Antibody recognition of a DUF6314 domain-containing protein

The surface covered by the binder was a stretch of β-strands and adjoining loops on a DUF6314 domain-containing protein from Pseudonocardiaceae. The strands presented many aromatic and aliphatic side chains, while the loops carried several charged ones. The binder was an antibody Fv.

Target sequence, possibly one domain of the protein: MPFAITDLTAHFAGSWRLSREIVATDGEPIGTADGEAVFTVEDGVLVYRETGRMRLGAYTGPMSRTLRYHPAGGGRAAVHFDHGGFFHDLDLSTGAWATDHPCRDDIYRGEYLVLDAGHWRQEWVVTGPAKDHVITTRFTRG

Starting Fv: VH: QVQLVQSGAEVKKPGASVKVSCKASGYNLTDFAMHWVRQAPGQGLEWMGYIYPKKGKTKYNEKFKGKATMTSDTSASTAYMELSSLRSDDTAVYYCARDWHALIDDDYWGQGTTVTVSS VL: DIVMTQSPSTLSASVGDRVTITCKASQSIKNFLAWYQQKPGKAPKLLISDDNILMSGVPSRFSGSGSGTEFTLTISSLQPDDFATYFCQQEANSTTTFGQGTKLEIK

This is the structural model for those sequences.
Amino acid sequence: MPFAITDLTAHFAGSWRLSREIVATDGEPIGTADGEAVFTVEDGVLVYRETGRMRLGAYTGPMSRTLRYHPAGGGRAAVHFDHGGFFHDLDLSTGAWATDHPCRDDIYRGEYLVLDAGHWRQEWVVTGPAKDHVITTRFTRG
Amino acid sequence: QVQLVQSGAEVKKPGASVKVSCKASGYNLTDFAMHWVRQAPGQGLEWMGYIYPKKGKTKYNEKFKGKATMTSDTSASTAYMELSSLRSDDTAVYYCARDWHALIDDDYWGQGTTVTVSS
Amino acid sequence: DIVMTQSPSTLSASVGDRVTITCKASQSIKNFLAWYQQKPGKAPKLLISDDNILMSGVPSRFSGSGSGTEFTLTISSLQPDDFATYFCQQEANSTTTFGQGTKLEIK
């Protein structure tokens, strides 16, 4: 049962542990990541910052990424990349959402699922001429 | 960290062929597409095509079909681009670049391989 | 092929200047435009993707704007490290093309 969101900022603000899996669409493993994501409120924008370590094949390295969630009331937001470009829409009023982002010849299809007050996940299926990846990220409040 | 190291400069005569290598480290070569781009002296960049080793898939810019051949050796973590029937206007720097992914990581390019074709 | 035309071909400027480089497409490419920086003897470096998405580690003085057929790269306050050649690239279809480049030189 999805967990409905009535106040996006109240639900997500603070720190989350993340665990990420990257696989090919046929299920073959590509990589993993582990780290932390922090949502902070900055001038009415919910700023998502992730940091951690990524493993791709035999090698590991640091990872970081920033996204900006512009609240639009209730469980809704417009999600932007750091420094500007629109990424996708978001409506978690039911606790589940599917969206997409076309990029070049590729398409990024995302799904959000909120499980409870302290658990949520994303899945992105990224396909195109030069892409064939499924990225699943699980978040636990902490 | 991800690193792409290309083979050294080549000097060739018209009609010969050349095979440029791109050795990948910091990730599994099969998991991402590898693009090839060239830059003639004093000119802009020209996309040549890509190879996606896991899918066994290649795509060529129409201009290079029949002229360029892109292959890989996953056990050596190396991608290759071979040009046949070289002409003087094939003189350029040739780059490999890993396909960029908005959700995973940054742009990665090899250092370039200069191929000079002269009689 | 979609022809990408940059202007100016060469731009002379001083540290601290605001500079603007323009890229025009022969047909609409929506927002599927990238900007690269290239220094002599080095591989190109991606600065901006999808017209206005700044890559990690790129200074905030760089920005992109535009849509359709006309795009601009702006450097709000030019720094010594910014003197380089800049290329735009369209990726609106399977055959990607680059502009001819704009060389940004110290005045």
């Amino acid at each position: 049962m999805p967990f409905a969101i009535t106040d996006l900022t109240a639900h997500f603000a603070g720190s989350w542990r993340l665990s990420r899996e990257i696989v090919a669409t046929d299920g073959e493993p590509i990589g993993t990541a582990d780290g932390e994501a922090v949502f902070t409120v900055e001038d009415g924008v919910l700023v998502y910052r992730e940091t951690g370590r990524m493993r791709l094949g035999a090698y590991t390295g640091p990872m970081s990424r920033t996204l900006r969630y512009h609240p639009a009331g209730g469980g809704r937001a417009a999600v932007h990349f750091d420094h500007g470009g629109f990424f996708h829409d978001l409506d978690l009023s039911t606790g589940a959402w599917a969206t997409d982002h076309p990029c070049r010849d590729d398409i990024y299809r995302g799904e959000y699922l909120v499980l409870d007050a302290g658990h949520w996940r994303q899945e992105w299926v990224v396909t195109g001429p030069a892409k064939d990846h499924v990225i699943t990220t699980r978040f636990t409040r902490g | 960290q991800v690193q792409l190291v290309q083979s050294g400069a080549e000097v060739k005569k018209p009609g010969a062929s050349v095979k440029v290598s791109c050795k990948a480290s910091g990730y599994n070569l099969t998991d991402f597409a590898m693009h090839w781009v060239r830059q003639a002296p004093g000119q802009g960049l020209e996309w040549m095509g890509y190879i996606y080793p896991k899918k066994g898939k290649t795509k060529y810019n129409e201009k290079f079909k029949g002229k360029a051949t892109m292959t890989s050796d996953t056990s050596a973590s190396t991608a290759y681009m071979e040009l046949s029937s070289l002409r003087s206007d094939d003189t350029a720097v040739y780059y490999c670049a890993r396909d960029w992914h908005a959700l995973i990581d940054d742009d990665y390019w090899g250092q370039g391989t200069t191929v000079t074709v002269s009689s | 092929d979609i022809v990408m035309t940059q202007s100016p071909s060469t731009l002379s400027a001083s540290v601290g200047d605001r500079v603007t480089i323009t890229c025009k497409a022969s047909q609409s490419i929506k927002n599927f435009l990238a900007w690269y920086q290239q220094k002599p003897g080095k591989a190109p470096k991606l600065l901006i993707s999808d017209d206005n998405i700044l890559m990690s580690g790129v200074p905030s003085r760089f920005s992109g704007s535009g849509s359709g057929t006309e795009f601009t790269l702006t450097i709000s306050s030019l720094q010594p490290d910014d003197f380089a050649t800049y290329f735009c690239q369209q990726e609106a279809n399977s055959t990607t093309t680059f502009g001819q480049g704009t060389k940004l030189e110290i005045k």

None of these antibodies was made or assayed, so every structure and outcome is a prediction. Residues are numbered sequentially along each chain, without an antibody numbering scheme. Each trial was compared with the template, the best design up to that point, and a mutation was carried forward only if it ranked better.

1. Light-chain S94D replaced a CDR-L3 serine whose backbone hydrogen-bonded to target D105. The variant ranked better and became the template. The aspartate lacked that bond in this model and brought its negative charge close to target D105, so the contacts did not explain the gain.

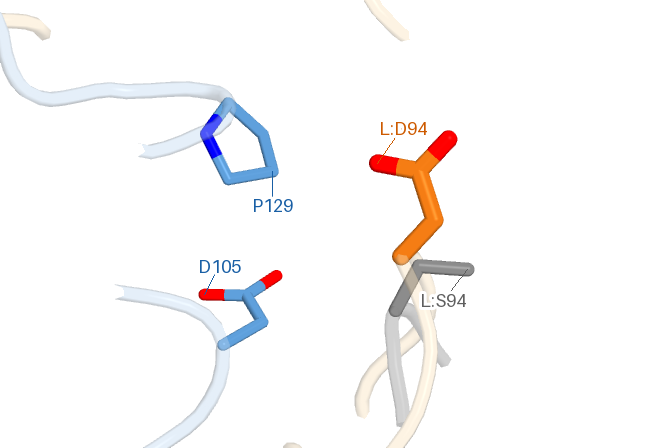
Light-chain S94D beside target D105 and P129, with the old side chain in gray, the new one in orange and target residues in blue. Here and below, any dashes link polar atoms that lie close in one sampled model; the text goes by what most predictions agree on, which may be fewer bonds.

2. Heavy-chain I104F put an aromatic ring in CDR-H3 where isoleucine had rested on target I22. It ranked worse. The phenylalanine reached target I22, M54 and I135, while elsewhere a salt bridge from heavy-chain K55 to target D132 gave way to one from heavy-chain K54 to target E28. The bulkier ring may have gained its contacts by shifting the rest of the interface.

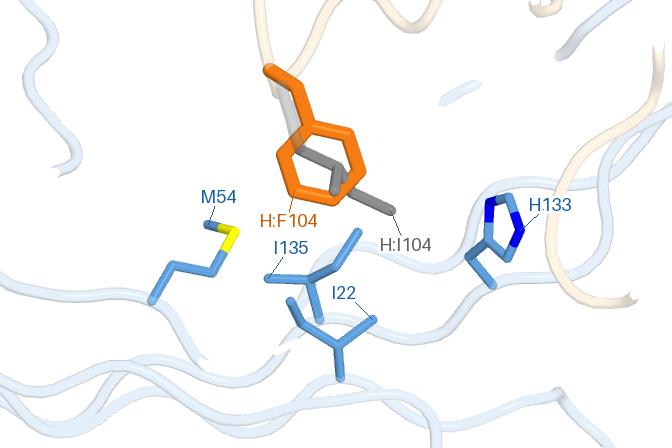
Heavy-chain I104F with target I22, M54, H133 and I135.

3. Heavy-chain H101D changed a CDR-H3 histidine nestled among target Y108, V126, K131 and H133. The design ranked far worse, and no reliable binding arrangement emerged. Aspartate probably filled this partly nonpolar site poorly, and its charge would be costly to remove from water.

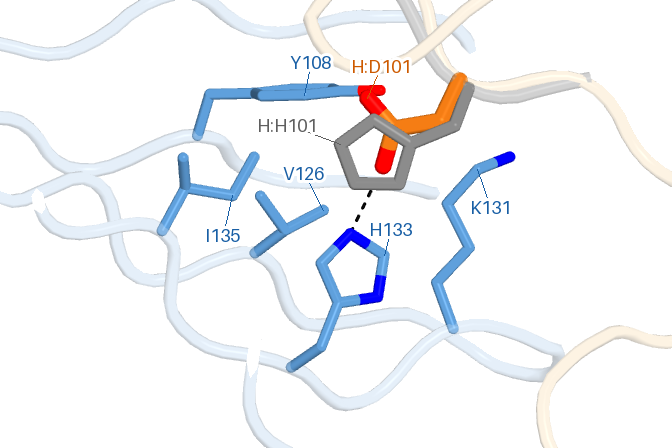
Heavy-chain H101D among target Y108, V126, K131 and H133.

4. Light-chain S49Q lengthened a framework residue that had hydrogen-bonded to target R104. The result ranked worse than the template. Glutamine only grazed the arginine, and light-chain D50 lost its bond to that residue's backbone, although heavy-chain D99 gained a salt bridge to it. Serine's short reach seemed better matched to the space.

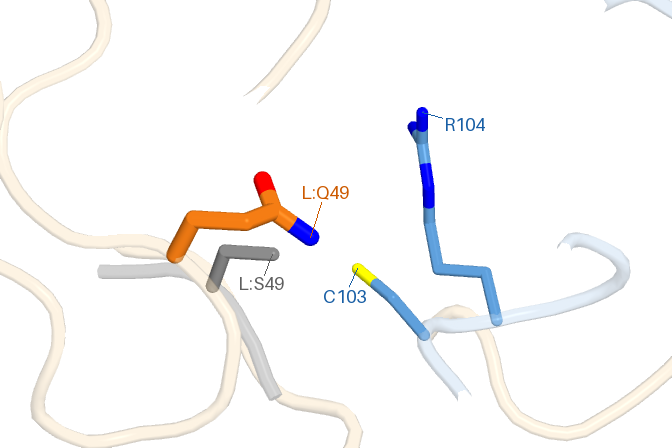
Light-chain S49Q beside target C103 and R104.

5. Light-chain D50I removed a CDR-L2 aspartate that lay against target C103 and hydrogen-bonded to the backbone of target R104. This variant ranked far worse. The Fv could not be placed with confidence, plausibly because a nonpolar side chain could not take over the aspartate's hydrogen bonding.

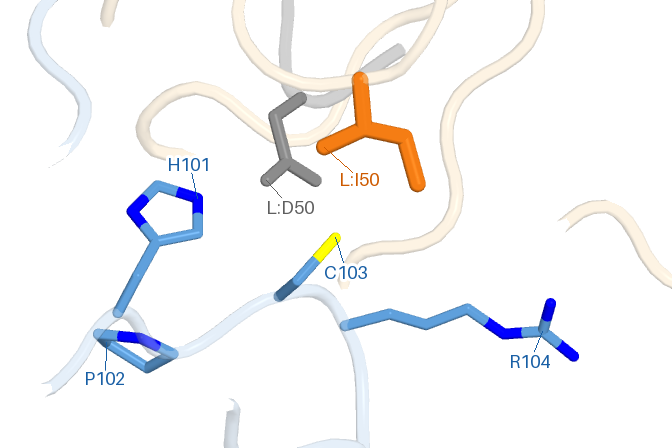
Light-chain D50I with target H101, P102, C103 and R104.

6. Heavy-chain Y52D replaced a CDR-H2 tyrosine that covered target A130, K131 and D132 and hydrogen-bonded to the backbone of the last. It ranked far worse, leaving the bound orientation uncertain. The likely cost was the loss of nonpolar surface, together with a new negative charge near target D132.

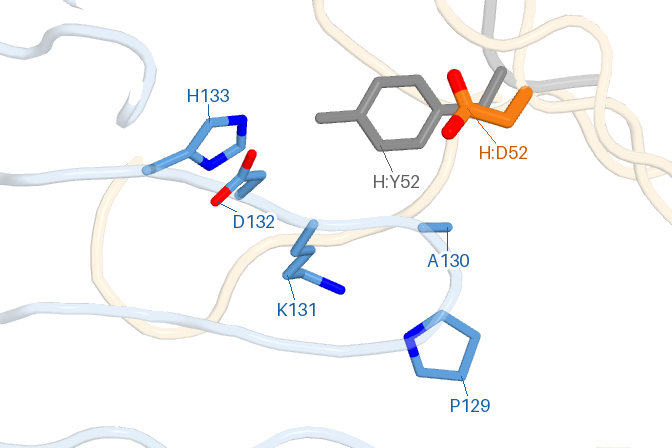
Heavy-chain Y52D alongside target P129 through H133.

7. Heavy-chain D105I altered a CDR-H3 aspartate that only brushed target L56. The mutation ranked far worse and yielded no dependable model of the complex. So marginal a contact did not account for the result; the aspartate may instead have helped to shape its own loop.

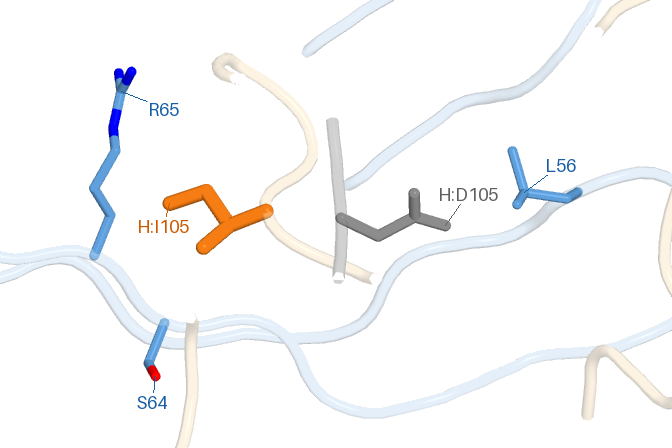
Heavy-chain D105I near target L56, S64 and R65.

8. Heavy-chain F32L exchanged a CDR-H1 ring, which leaned on target H133, for a branched aliphatic group. With leucine the design ranked far worse, and its position on the target was unresolved. Hydrophobicity alone was apparently no substitute for a flat aromatic surface beside the histidine.

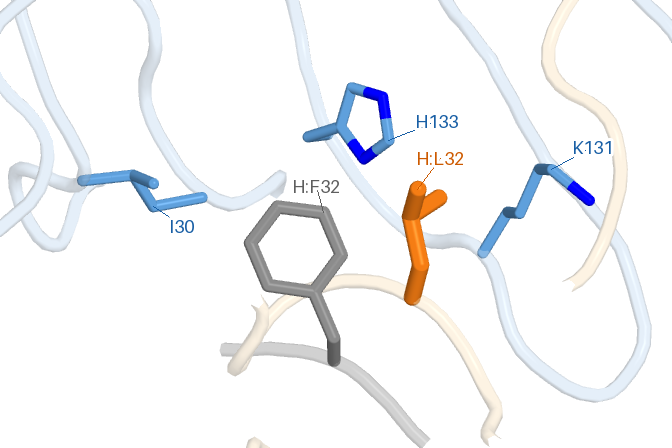
Heavy-chain F32L with target I30, K131 and H133.

9. Light-chain I53M changed a CDR-L2 isoleucine in contact with target F81. The two designs ranked about the same, so isoleucine stayed. Methionine met the same ring, which suggested that this contact tolerated different nonpolar shapes.

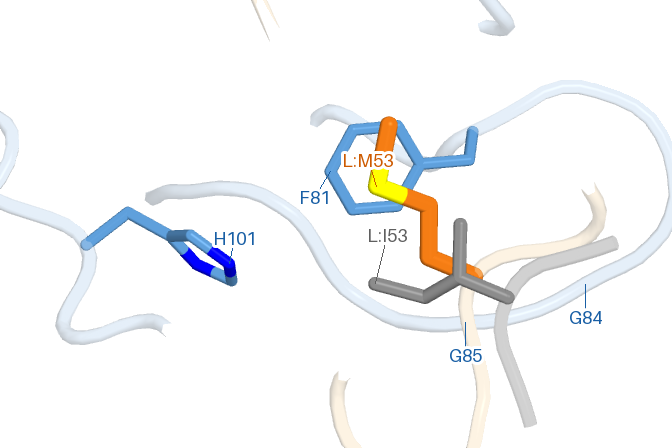
Light-chain I53M near target F81, G84, G85 and H101.

10. Light-chain F32N placed a small amide in CDR-L1 where phenylalanine had spanned target P102, C103 and R104. The variant ranked better, and the mutation joined light-chain S94D in the template. Asparagine kept contact with target R104 and hydrogen-bonded to its backbone, while heavy-chain I104 gained contact with target M54. A polar partner for this loop's backbone was probably worth more than broad coverage by a ring.

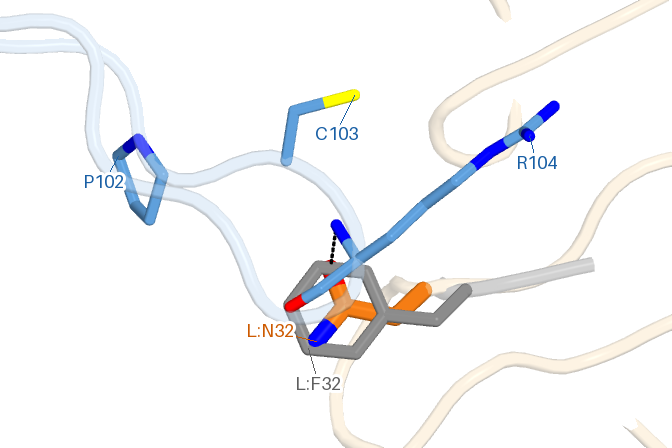
Light-chain F32N beside target P102, C103 and R104.

11. Heavy-chain A102L enlarged a CDR-H3 alanine that touched target Y108 and hydrogen-bonded to it through its own backbone. This design ranked far better and took over as the template. Leucine preserved both interactions, reached target F81 and made a further backbone hydrogen bond to target R65; heavy-chain W100 also settled against target C103. The larger side chain likely filled space between the target's aromatic rings that alanine had left open.

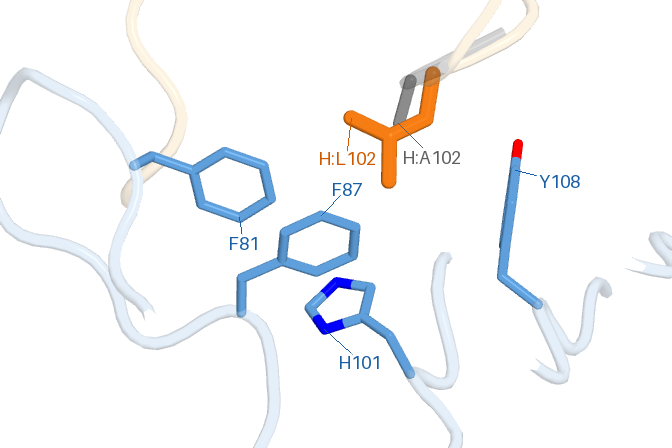
Heavy-chain A102L among target F81, F87, H101 and Y108.

12. Heavy-chain I104R introduced a charge where isoleucine lay against target I22 and H133. It ranked far worse. Arginine left those partners and merely skimmed target M54 and R65, while heavy-chain Y50 and Y52 lost their hydrogen bonds to the target backbone. Taken with the phenylalanine result, this pointed to a site suited to a compact aliphatic residue.

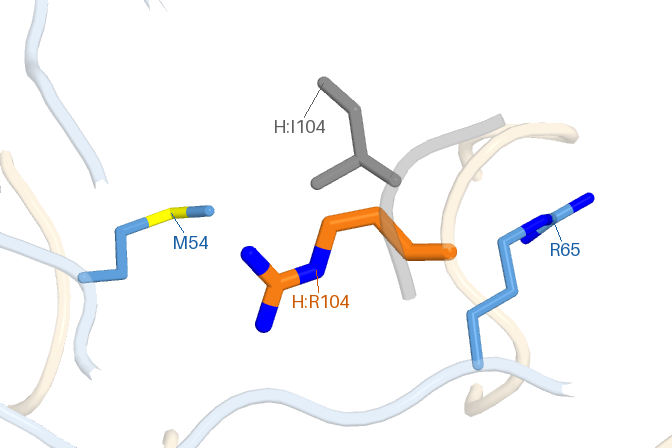
Heavy-chain I104R near target M54 and R65, with the previous binder superimposed on the new pose.

13. Heavy-chain H101S shortened the histidine enclosed by target Y108, V126, K131 and H133. The serine variant ranked far worse. It hydrogen-bonded to target Y108 and H133, but the ring's packing was gone, and target H133 lost its bond to heavy-chain D31 and its contact with heavy-chain F32. As with aspartate, a small polar group seemed unable to replace the ring's volume.

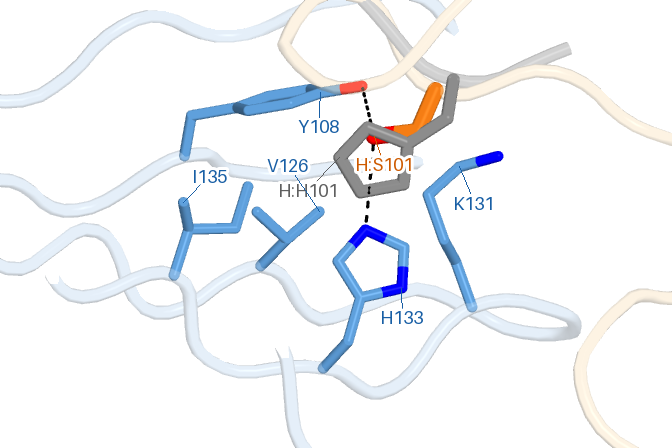
Heavy-chain H101S with target Y108, V126, K131 and H133.

14. Light-chain D50M replaced the aspartate that, in this template, hydrogen-bonded to target H101 and touched target C103. The mutation ranked far worse. Methionine retained only the C103 contact, and light-chain N32 and S49 lost interactions with target R104. Both nonpolar replacements therefore suggested that the aspartate supported a polar network along this part of the target.

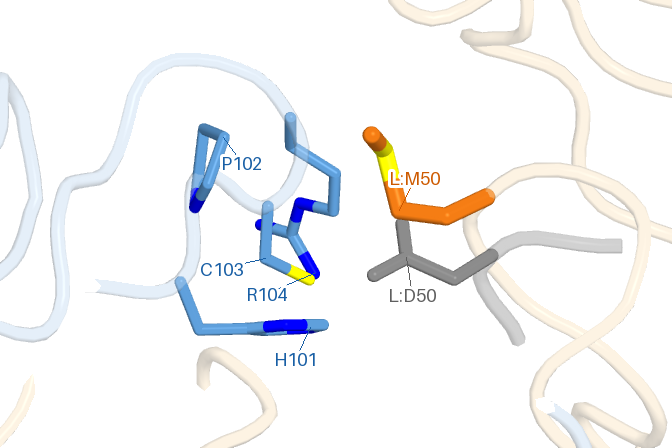
Light-chain D50M beside target H101 through R104.

15. Heavy-chain F32R substituted arginine for the ring adjoining target H133. The design ranked worse. Arginine scarcely reached the histidine, and heavy-chain Y50 and Y52 lost their bonds to the target backbone. New interactions, including a salt bridge from heavy-chain D99 to target R104, apparently did not make up for the missing ring.

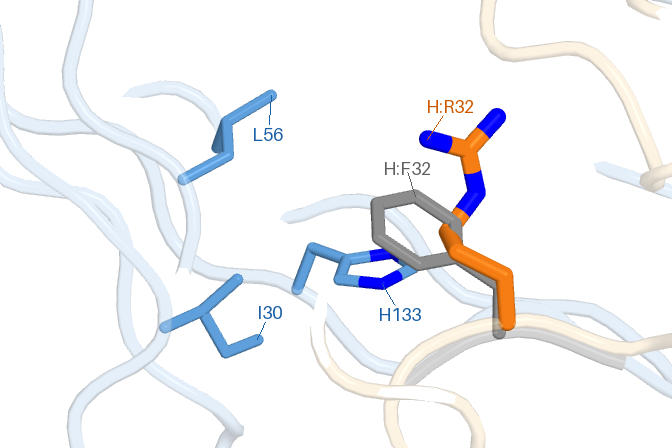
Heavy-chain F32R near target I30, L56 and H133.

16. Heavy-chain Y52L put leucine in place of the tyrosine that lay across target A130, K131 and D132 and bonded to the D132 backbone. It ranked about level with the template, which was retained. Leucine touched only target A130, heavy-chain Y50 lost its bond to target P129, and heavy-chain K54 traded contact with target A24 for a salt bridge to target D26. Given the aspartate result, nonpolar cover for target A130 may have mattered more than the ring itself, although the new bridge could have offset some loss.

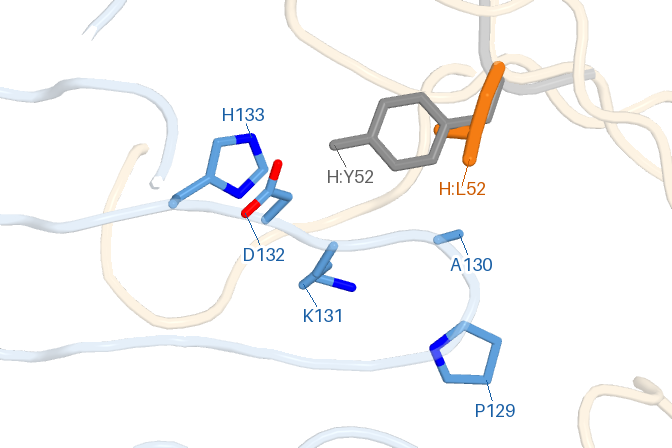
Heavy-chain Y52L with target P129, A130, K131, D132 and H133.

The best design overall came from trial 11 and carried light-chain F32N/S94D with heavy-chain A102L. It ranked far better than the starting Fv, and its interface was predicted with confidence.

Final Fv: VH: QVQLVQSGAEVKKPGASVKVSCKASGYNLTDFAMHWVRQAPGQGLEWMGYIYPKKGKTKYNEKFKGKATMTSDTSASTAYMELSSLRSDDTAVYYCARDWHLLIDDDYWGQGTTVTVSS VL: DIVMTQSPSTLSASVGDRVTITCKASQSIKNNLAWYQQKPGKAPKLLISDDNILMSGVPSRFSGSGSGTEFTLTISSLQPDDFATYFCQQEANDTTTFGQGTKLEIK

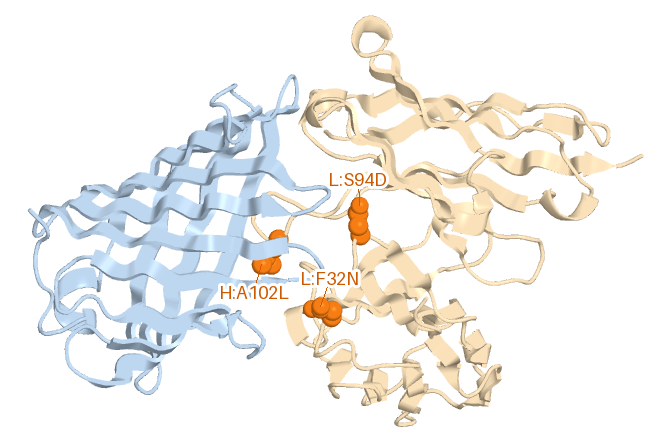
The whole final complex, with the target in pale blue, the binder in pale orange and side chains that differ from the start as orange spheres.

The predictions favored an interface centered on CDR-H3, with side chains fitted closely to the target's strands. Heavy-chain H101 supplied a ring between target Y108 and H133, heavy-chain L102 gave nonpolar bulk against target F81 and Y108, and heavy-chain I104 offered a compact aliphatic group to target I22. Heavy-chain L103, never varied, contacted target F87, Y108, W124 and I135. Around this core, the models preferred an aromatic ring at heavy-chain position 32 and aspartate at heavy-chain 105. They accepted tyrosine or leucine at heavy-chain 52, and isoleucine or methionine at light-chain 53.

Along target H101 through R104, the predictions favored short hydrogen-bonding side chains: light-chain N32, S49 and D50. Light-chain D94 was also preferred, for no evident reason. The changes to avoid, on these predictions, were shrinking heavy-chain H101, enlarging or charging heavy-chain I104, removing the ring of heavy-chain F32, placing an acid at heavy-chain 52, lengthening light-chain S49, and making light-chain D50 or heavy-chain D105 nonpolar.